Scientist: What surface does this minibinder cover on its target, an Rrf2 family transcriptional regulator?

The target sequence is MFSKACEYGIKACVFIAQESVNGNRVNLKQIANSINSPEAYTAKILQQLVKANVISSVKGKMGGFLMDAEHLEDIKLVNIIKAIDGDGLYHSCILGLVECDANRPCALHSRVFAIRSDLRAMLEQTSMFNLIDDLEKGLAFLKH

The 64-residue starting binder is PPSASKLRRIKRLLSRILRRLRRQAREEGATEQVQDQAASVEAHRRRVIRLLRRQERIEAAAAQ

Predicted complex (target, then binder):
């Protein structure tokens, strides 16, 4: 469904955001290790995310990558996907059989339209805040 | 600038994290790293509260 790059990009953003709200900055090696991806490939993904202003990079000894907590609600899953793959997901058939075009509907067009619409809505509505808040709530319950 | 509603949600998130870090320090020992994390989160939470108070005044004035 998502490209491999997008999967790693989403995982990296979740890790960076969670570390940021916990008072930590993280470097390339830490991110690559957390998402189980080679450093060179991870670096390429992080560069795309920085260029799109999804994450920030700070240089120097105390440097690293971070996500501003005040902007967690504004960063949606769709922003991450567009930063890495552009608009390709919106225009591709979910099953990957053919590019769906309303003027040239494939045999599955009407059957997948509702699913594609729900997927689009989820990507547009799910913020980093929603994900981090849910994770931190789960962590709060783990010790009881 | 984020709305007051968004800032309140962020404040609650940071408060939950701060409570967890302080509990961790009591149960597992207050290491320098855990103390630094808590201080960073507390400083961030204080900044969010200042932004929230400012934004509440702006939104209240706009509602008149």
């Amino acid at each position: 469904m998502f490209s491999k790059a997008c999967e790693y990009g989403i995982k990296a953003c979740v890790f960076i955001a969670q570390e940021s709200v916990n008072g930590n900055r993280v470097n390339l090696k830490q991110i690559a290790n957390s998402i189980n991806s080679p450093e060179a490939y991870t670096a390429k993904i992080l560069q795309q995310l920085v260029k799109a202003n999804v994450i920030s990079s700070v240089k120097g000894k105390m440097g690293g990558f971070l996500m501003d907590a005040e902007h967690l609600e504004d960063i949606k899953l769709v922003n991450i996907i567009k930063a890495i793959d552009g608009d390709g997901l919106y225009h591709s058939c979910i099953l990957g059989l053919v590019e769906c075009d309303a003027n040239r509907p494939c045999a599955l067009h009407s059957r997948v339209f509702a699913i594609r619409s729900d997927l689009r809505a989820m990507l547009e509505q799910t913020s980093m805040f929603n994900l981090i808040d849910d994770l931190e709530k789960g962590l709060a319950f783990l010790k009881h | 600038p984020p709305s007051a509603s968004k800032l309140r949600r962020i404040k609650r998130l940071l408060s939950r994290i701060l409570r967890r870090l302080r509990r961790q320090a009591r149960e597992e020992g207050a290491t320098e790293q855990v103390q630094d994390q808590a201080a960073s989160v507390e400083a961030h939470r204080r900044r969010v509260i200042r932004l929230l108070r400012r934004q509440e005044r702006i939104e209240a004035a706009a509602a008149q």

Colleague: It covers a mostly helical patch with a short loop, where acidic and other polar side chains lie alongside hydrophobic ones. All the structures and outcomes here come from computational prediction and assessment of the interface, not from measurement. Each step is compared with the reference, the best design so far.

Scientist: What happens on changing the binder's leucine 13 to tyrosine?

Colleague: Leu13, in the first helix, rests against the target's Phe129, Ile132 and Glu136. The variant is predicted to bind far more weakly. It has no reliable placement, perhaps because the large, polar-tipped ring fits this partly hydrophobic spot poorly.

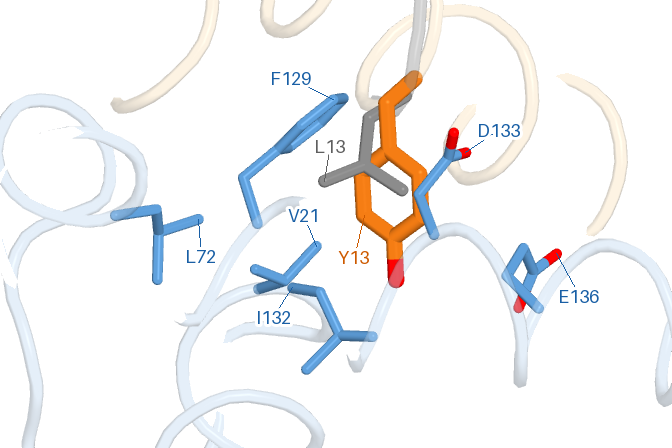
Leucine 13 to tyrosine, with the old side chain gray, the new one orange and target residues, including Phe129, Ile132 and Glu136, blue. Throughout, dashed lines are the polar contacts of just the one model drawn; the description keeps to bonds found in a majority of the models.

Scientist: And arginine 20 to tyrosine, further along that helix?

Colleague: Arg20 hydrogen-bonds to the target's Asn22, forms a salt bridge with Glu136 and touches Leu139. This swap underperforms badly in silico. The bound arrangement is uncertain, but a neutral ring cannot preserve the salt bridge, which probably matters.

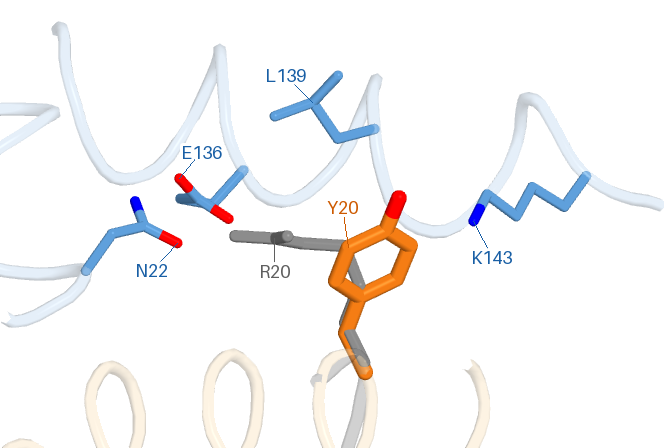
Arginine 20 to tyrosine, overlaid on the reference near target Asn22, Glu136 and Leu139.

Scientist: What about leucine 7 to valine?

Colleague: Leu7, early in the first helix, only grazes the target's Glu70. Predicted binding is much weaker, with no dependable docking. So faint a contact hardly explains that, although valine's lower preference for helices may contribute.

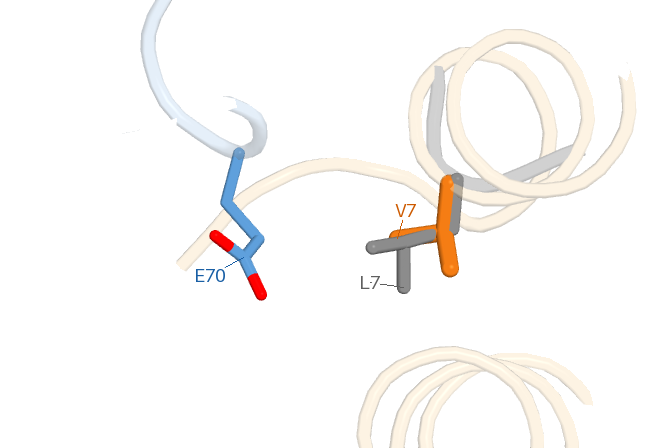
Leucine 7 to valine, overlaid on the reference beside target Glu70.

Scientist: How does isoleucine 17 to leucine fare?

Colleague: Ile17, in the first helix, lies against the target's Val21, Asn22 and Glu136. The variant falls far behind in silico and cannot be placed with confidence. The two residues are the same size, so where the side chain branches seems important.

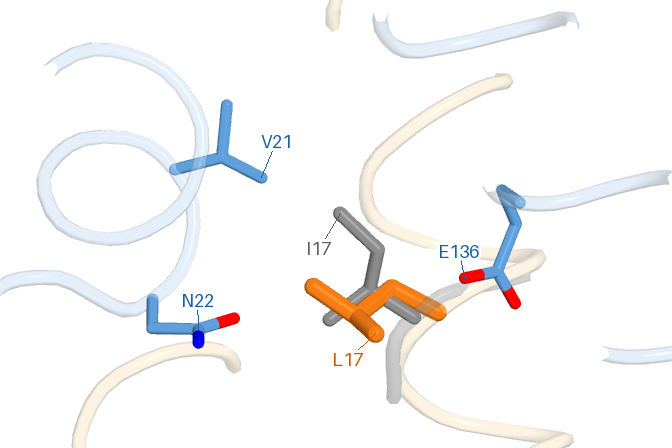
Isoleucine 17 to leucine, with target Val21, Asn22 and Glu136.

Scientist: What does lysine 6 to arginine do?

Colleague: Lys6, near the first helix's beginning, touches the target's Glu73 and pairs with Asp74. The swap is predicted to bind more weakly. Arginine keeps the salt bridge but loses Glu73. Binder Ile10, Arg16 and Ile17 also shed contacts, while Arg20 gains packing against target Glu136. The bulkier tip may shift how the helix sits.

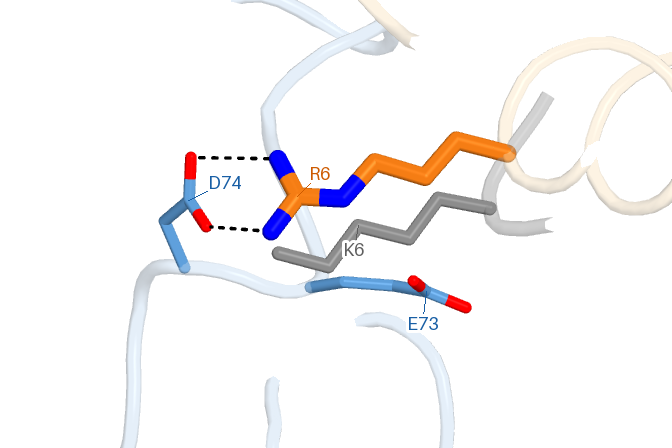
Lysine 6 to arginine, with target Glu73 and Asp74.

Scientist: And arginine 16 to glutamate?

Colleague: Arg16, midway along the first helix, forms a salt bridge with the target's Asp133 and touches Glu136, Lys137 and Ala140. Modelled binding weakens sharply, and no trustworthy complex emerges. The nearby target acids probably repel glutamate.

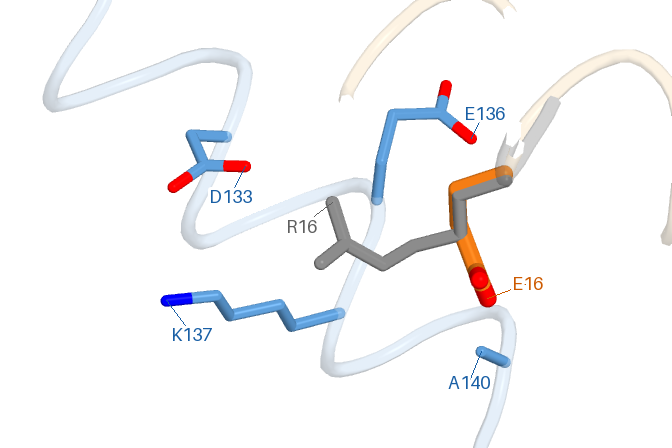
Arginine 16 to glutamate, overlaid on the reference near target Asp133, Glu136 and Lys137.

Scientist: What about lysine 6 to alanine?

Colleague: Lys6 still meets the target's Glu73 and Asp74. This variant is predicted to bind more tightly and becomes the reference. Alanine keeps the Glu73 contact without the salt bridge, and binder Arg16 loses touch with target Ala140. A small, helix-favoring residue may be worth more here than a charge pair.

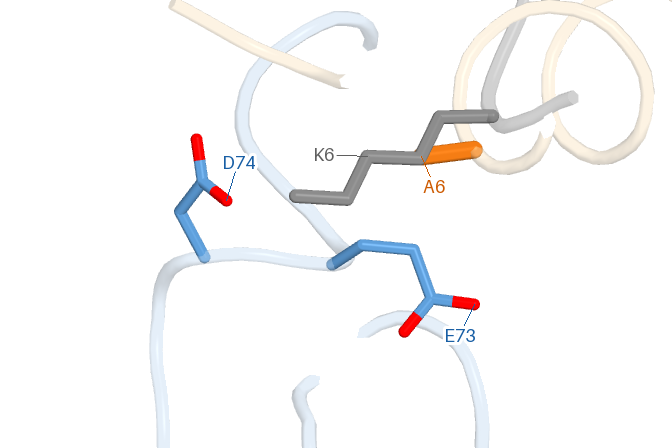
Lysine 6 to alanine, with target Glu73 and Asp74.

Scientist: In the second helix, what comes of glutamine 37 to glutamate?

Colleague: Gln37 hydrogen-bonds to the backbone of the target's Asn22 and leans on Asn24. The swap underperforms heavily in silico, leaving the binder's position unresolved. Glutamate lacks the amide's hydrogen-bond donor, which that backbone contact probably needs.

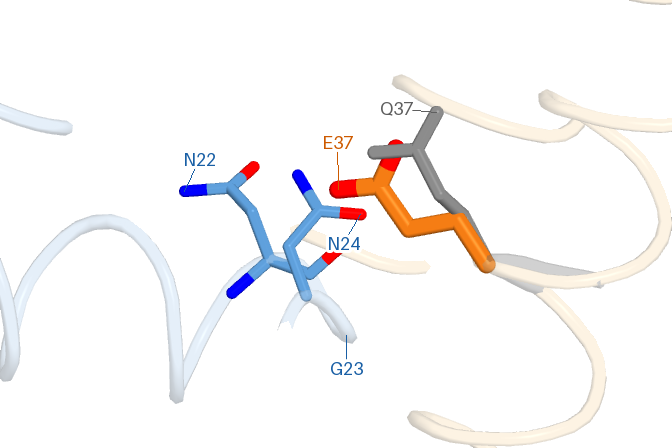
Glutamine 37 to glutamate, overlaid on the reference near target Asn22, Gly23 and Asn24.

Scientist: How does isoleucine 17 to leucine go with Ala6 in place?

Colleague: Ile17 has the same target neighbors, Val21, Asn22 and Glu136. Again the prediction is far weaker binding, with no settled placement. That supports a preference for isoleucine's shape.

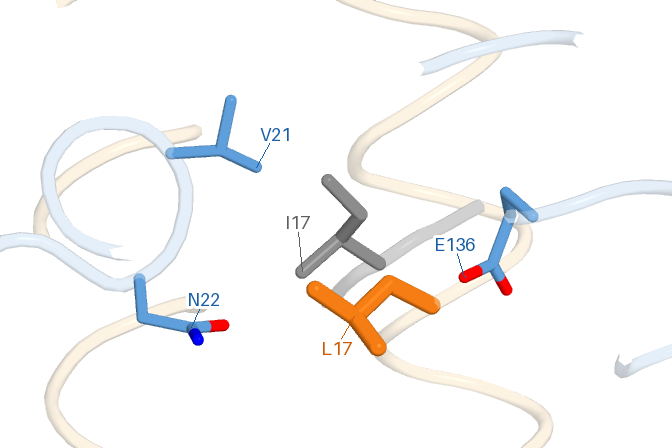
Isoleucine 17 to leucine, beside target Val21, Asn22 and Glu136.

Scientist: And proline 2 to threonine?

Colleague: Pro2, in the binder's opening loop, rests on the target's Glu70 and His71. This step is predicted to weaken binding greatly. Threonine makes no lasting target contact, and binder Gln37 loses its hydrogen bond to target Asn22. Proline's rigidity may help hold this end in place.

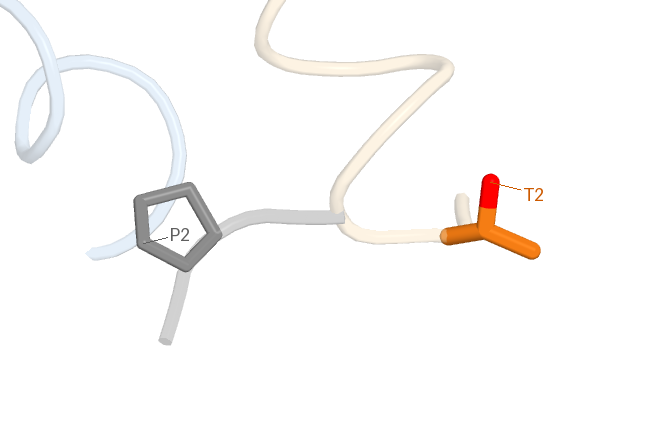
Proline 2 to threonine, with the reference binder overlaid on the variant and no target residue close enough to draw.

Scientist: What happens with alanine 38 to isoleucine?

Colleague: Ala38, in the second helix, has no consistent contact with the target. The variant is predicted to bind far more tightly and becomes the reference, keeping Ala6. Isoleucine makes no steady contact either, so the contacts don't explain the gain. Better packing within the binder is one possibility.

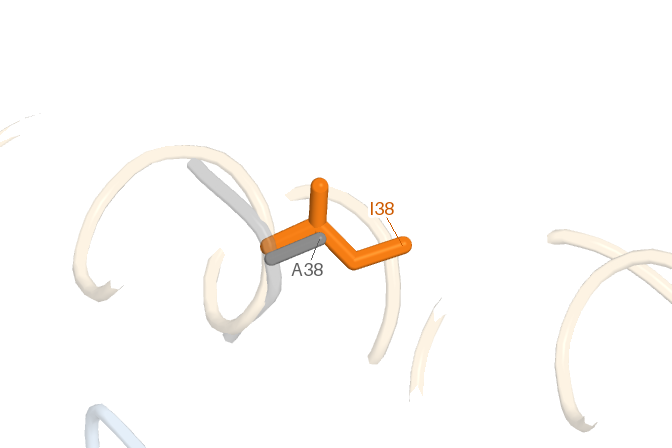
Alanine 38 to isoleucine, with no target residue close enough to draw.

Scientist: What about isoleucine 10 to tyrosine?

Colleague: Ile10, in the first helix, nestles against the target's Ala69, Glu70 and Phe129. In silico, the swap underperforms by a wide margin. Tyrosine keeps Phe129 but trades the others for Glu73, touching it and hydrogen-bonding to its backbone. Binder Pro2, Ala6 and Leu14 lose contacts, while His44 gains target Ala69. The ring probably nudges the binder out of its seat.

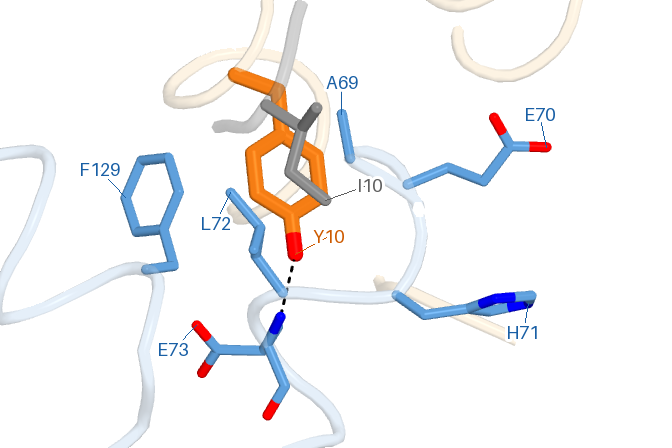
Isoleucine 10 to tyrosine, with target Ala69, Glu70, Glu73 and Phe129.

Scientist: And arginine 20 to leucine?

Colleague: Arg20 still bonds with the target's Asn22 and Glu136. Much weaker binding is predicted, without a convincing bound structure. Leucine, like tyrosine, is uncharged, suggesting that this site needs arginine's charged, hydrogen-bonding tip.

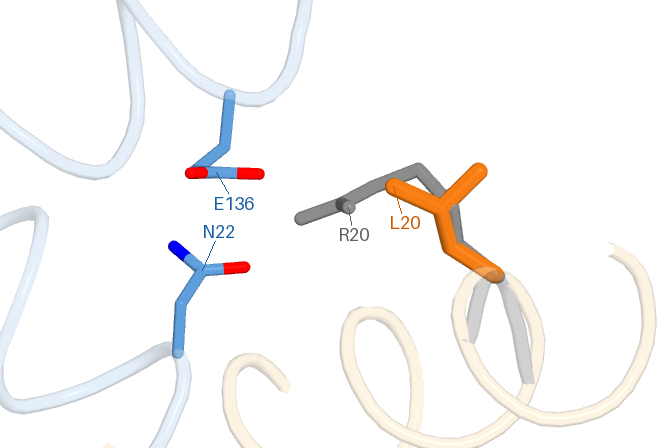
Arginine 20 to leucine, overlaid on the reference near target Asn22 and Glu136.

Scientist: How does histidine 44 to tyrosine fare?

Colleague: In this reference, His44 on the second helix just brushes the target's Ser20. The variant underperforms in silico. Tyrosine reaches target Ser20, Val21, Ala69 and Leu72, and hydrogen-bonds to the backbones of Met67 and Ala69. However, binder Arg16 and Gln37 lose their packing against target Lys137 and Asn24, respectively. Accommodating the ring may cost more than its contacts return.

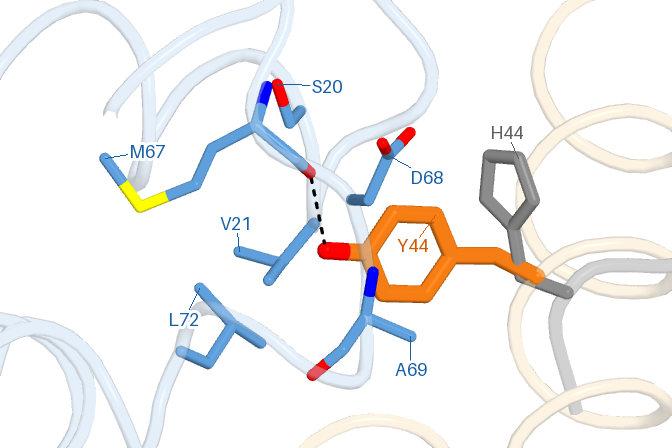
Histidine 44 to tyrosine, with target Ser20, Val21, Met67, Ala69 and Leu72.

Scientist: What does arginine 16 to histidine do?

Colleague: Arg16 pairs with the target's Asp133 and lies against Lys137, despite their like charges. Computed binding is far weaker. Histidine instead touches and hydrogen-bonds to target Glu136, and binder Leu14 loses target Val21. As with glutamate, giving up the Asp133 salt bridge is the likely cost.

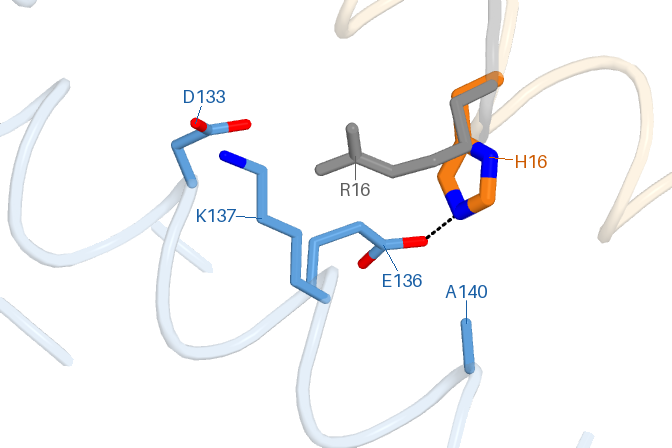
Arginine 16 to histidine, with target Asp133, Glu136 and Lys137.

Scientist: And leucine 7 to methionine?

Colleague: Leu7 now sits against the target's Glu70. With methionine, the design is predicted to bind more weakly. That contact disappears, though binder Arg16's charge also no longer crowds target Lys137. Together with the valine result, this suggests that leucine's particular shape suits the position.

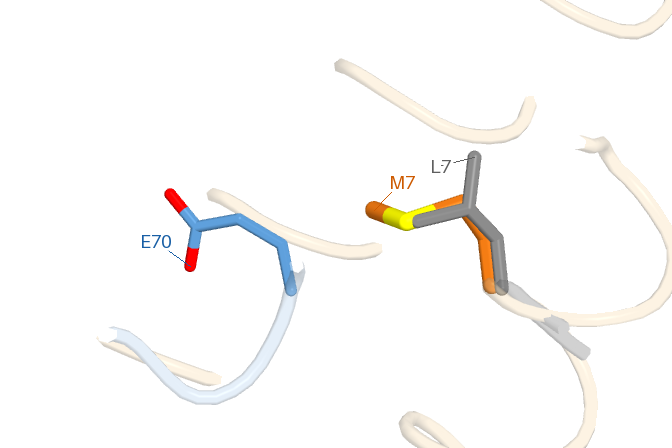
Leucine 7 to methionine, beside target Glu70.

Scientist: What about histidine 44 to glutamine?

Colleague: His44 still only skims the target's Ser20. This swap outperforms the reference in silico and is carried forward. Glutamine hydrogen-bonds to the Ser20 backbone, and binder Arg47 gains packing against target Glu70. A slim, flexible amide may find a partner without the disturbance that tyrosine brings.

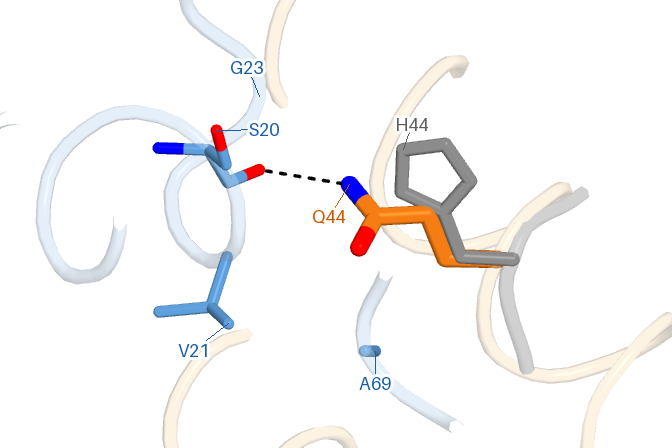
Histidine 44 to glutamine, with target Ser20, Val21, Gly23 and Ala69.

Scientist: And leucine 13 to valine?

Colleague: Leu13 here contacts the target's Phe129 and Glu136. The prediction is weaker binding. Valine retains only Phe129, while binder Pro2 and Arg16 lose target Glu70 and Lys137, respectively. Valine seems too short for a space where tyrosine seems too large.

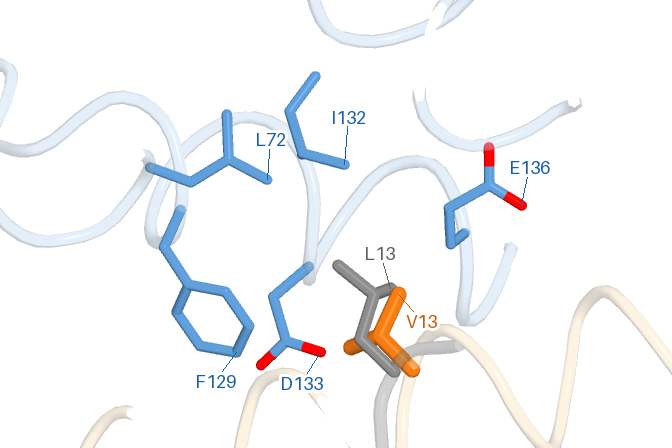
Leucine 13 to valine, with target Phe129, Ile132 and Glu136.

Scientist: Which design is best overall?

Colleague: The one combining lysine 6 to alanine, alanine 38 to isoleucine and histidine 44 to glutamine. It is predicted to bind far more tightly than the start, and its interface is modelled with confidence.

Its sequence is PPSASALRRIKRLLSRILRRLRRQAREEGATEQVQDQIASVEAQRRRVIRLLRRQERIEAAAAQ

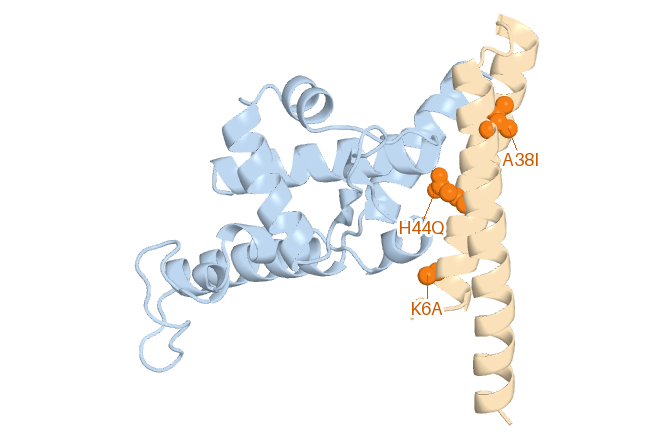
The whole final complex, with the target pale blue, the binder pale orange and side chains that differ from the start as orange spheres.

Scientist: So what does this target want from a binder?

Colleague: The predictions favor closely fitted aliphatic side chains on the first helix: Ile10 and Leu13 against the target's Phe129, Ile17 against its Val21, and Leu7, along with the loop's Pro2, against its Glu70. Beside these, they favor binder Arg16 and Arg20 for pairing with target Asp133 and Glu136. On the second helix, they prefer neutral amides, Gln37 and Gln44, bonding to the target backbone at Asn22 and Ser20. Binder position 6 does best with small alanine, and position 38 with isoleucine, despite having no steady target contact.

They argue against tyrosine at binder positions 10, 13, 20 and 44, acids at 16 and 37, and giving up either of those arginines. Even conservative swaps at 7, 13 and 17 are disfavored, so matching the shape appears to matter as well as keeping the side chain hydrophobic.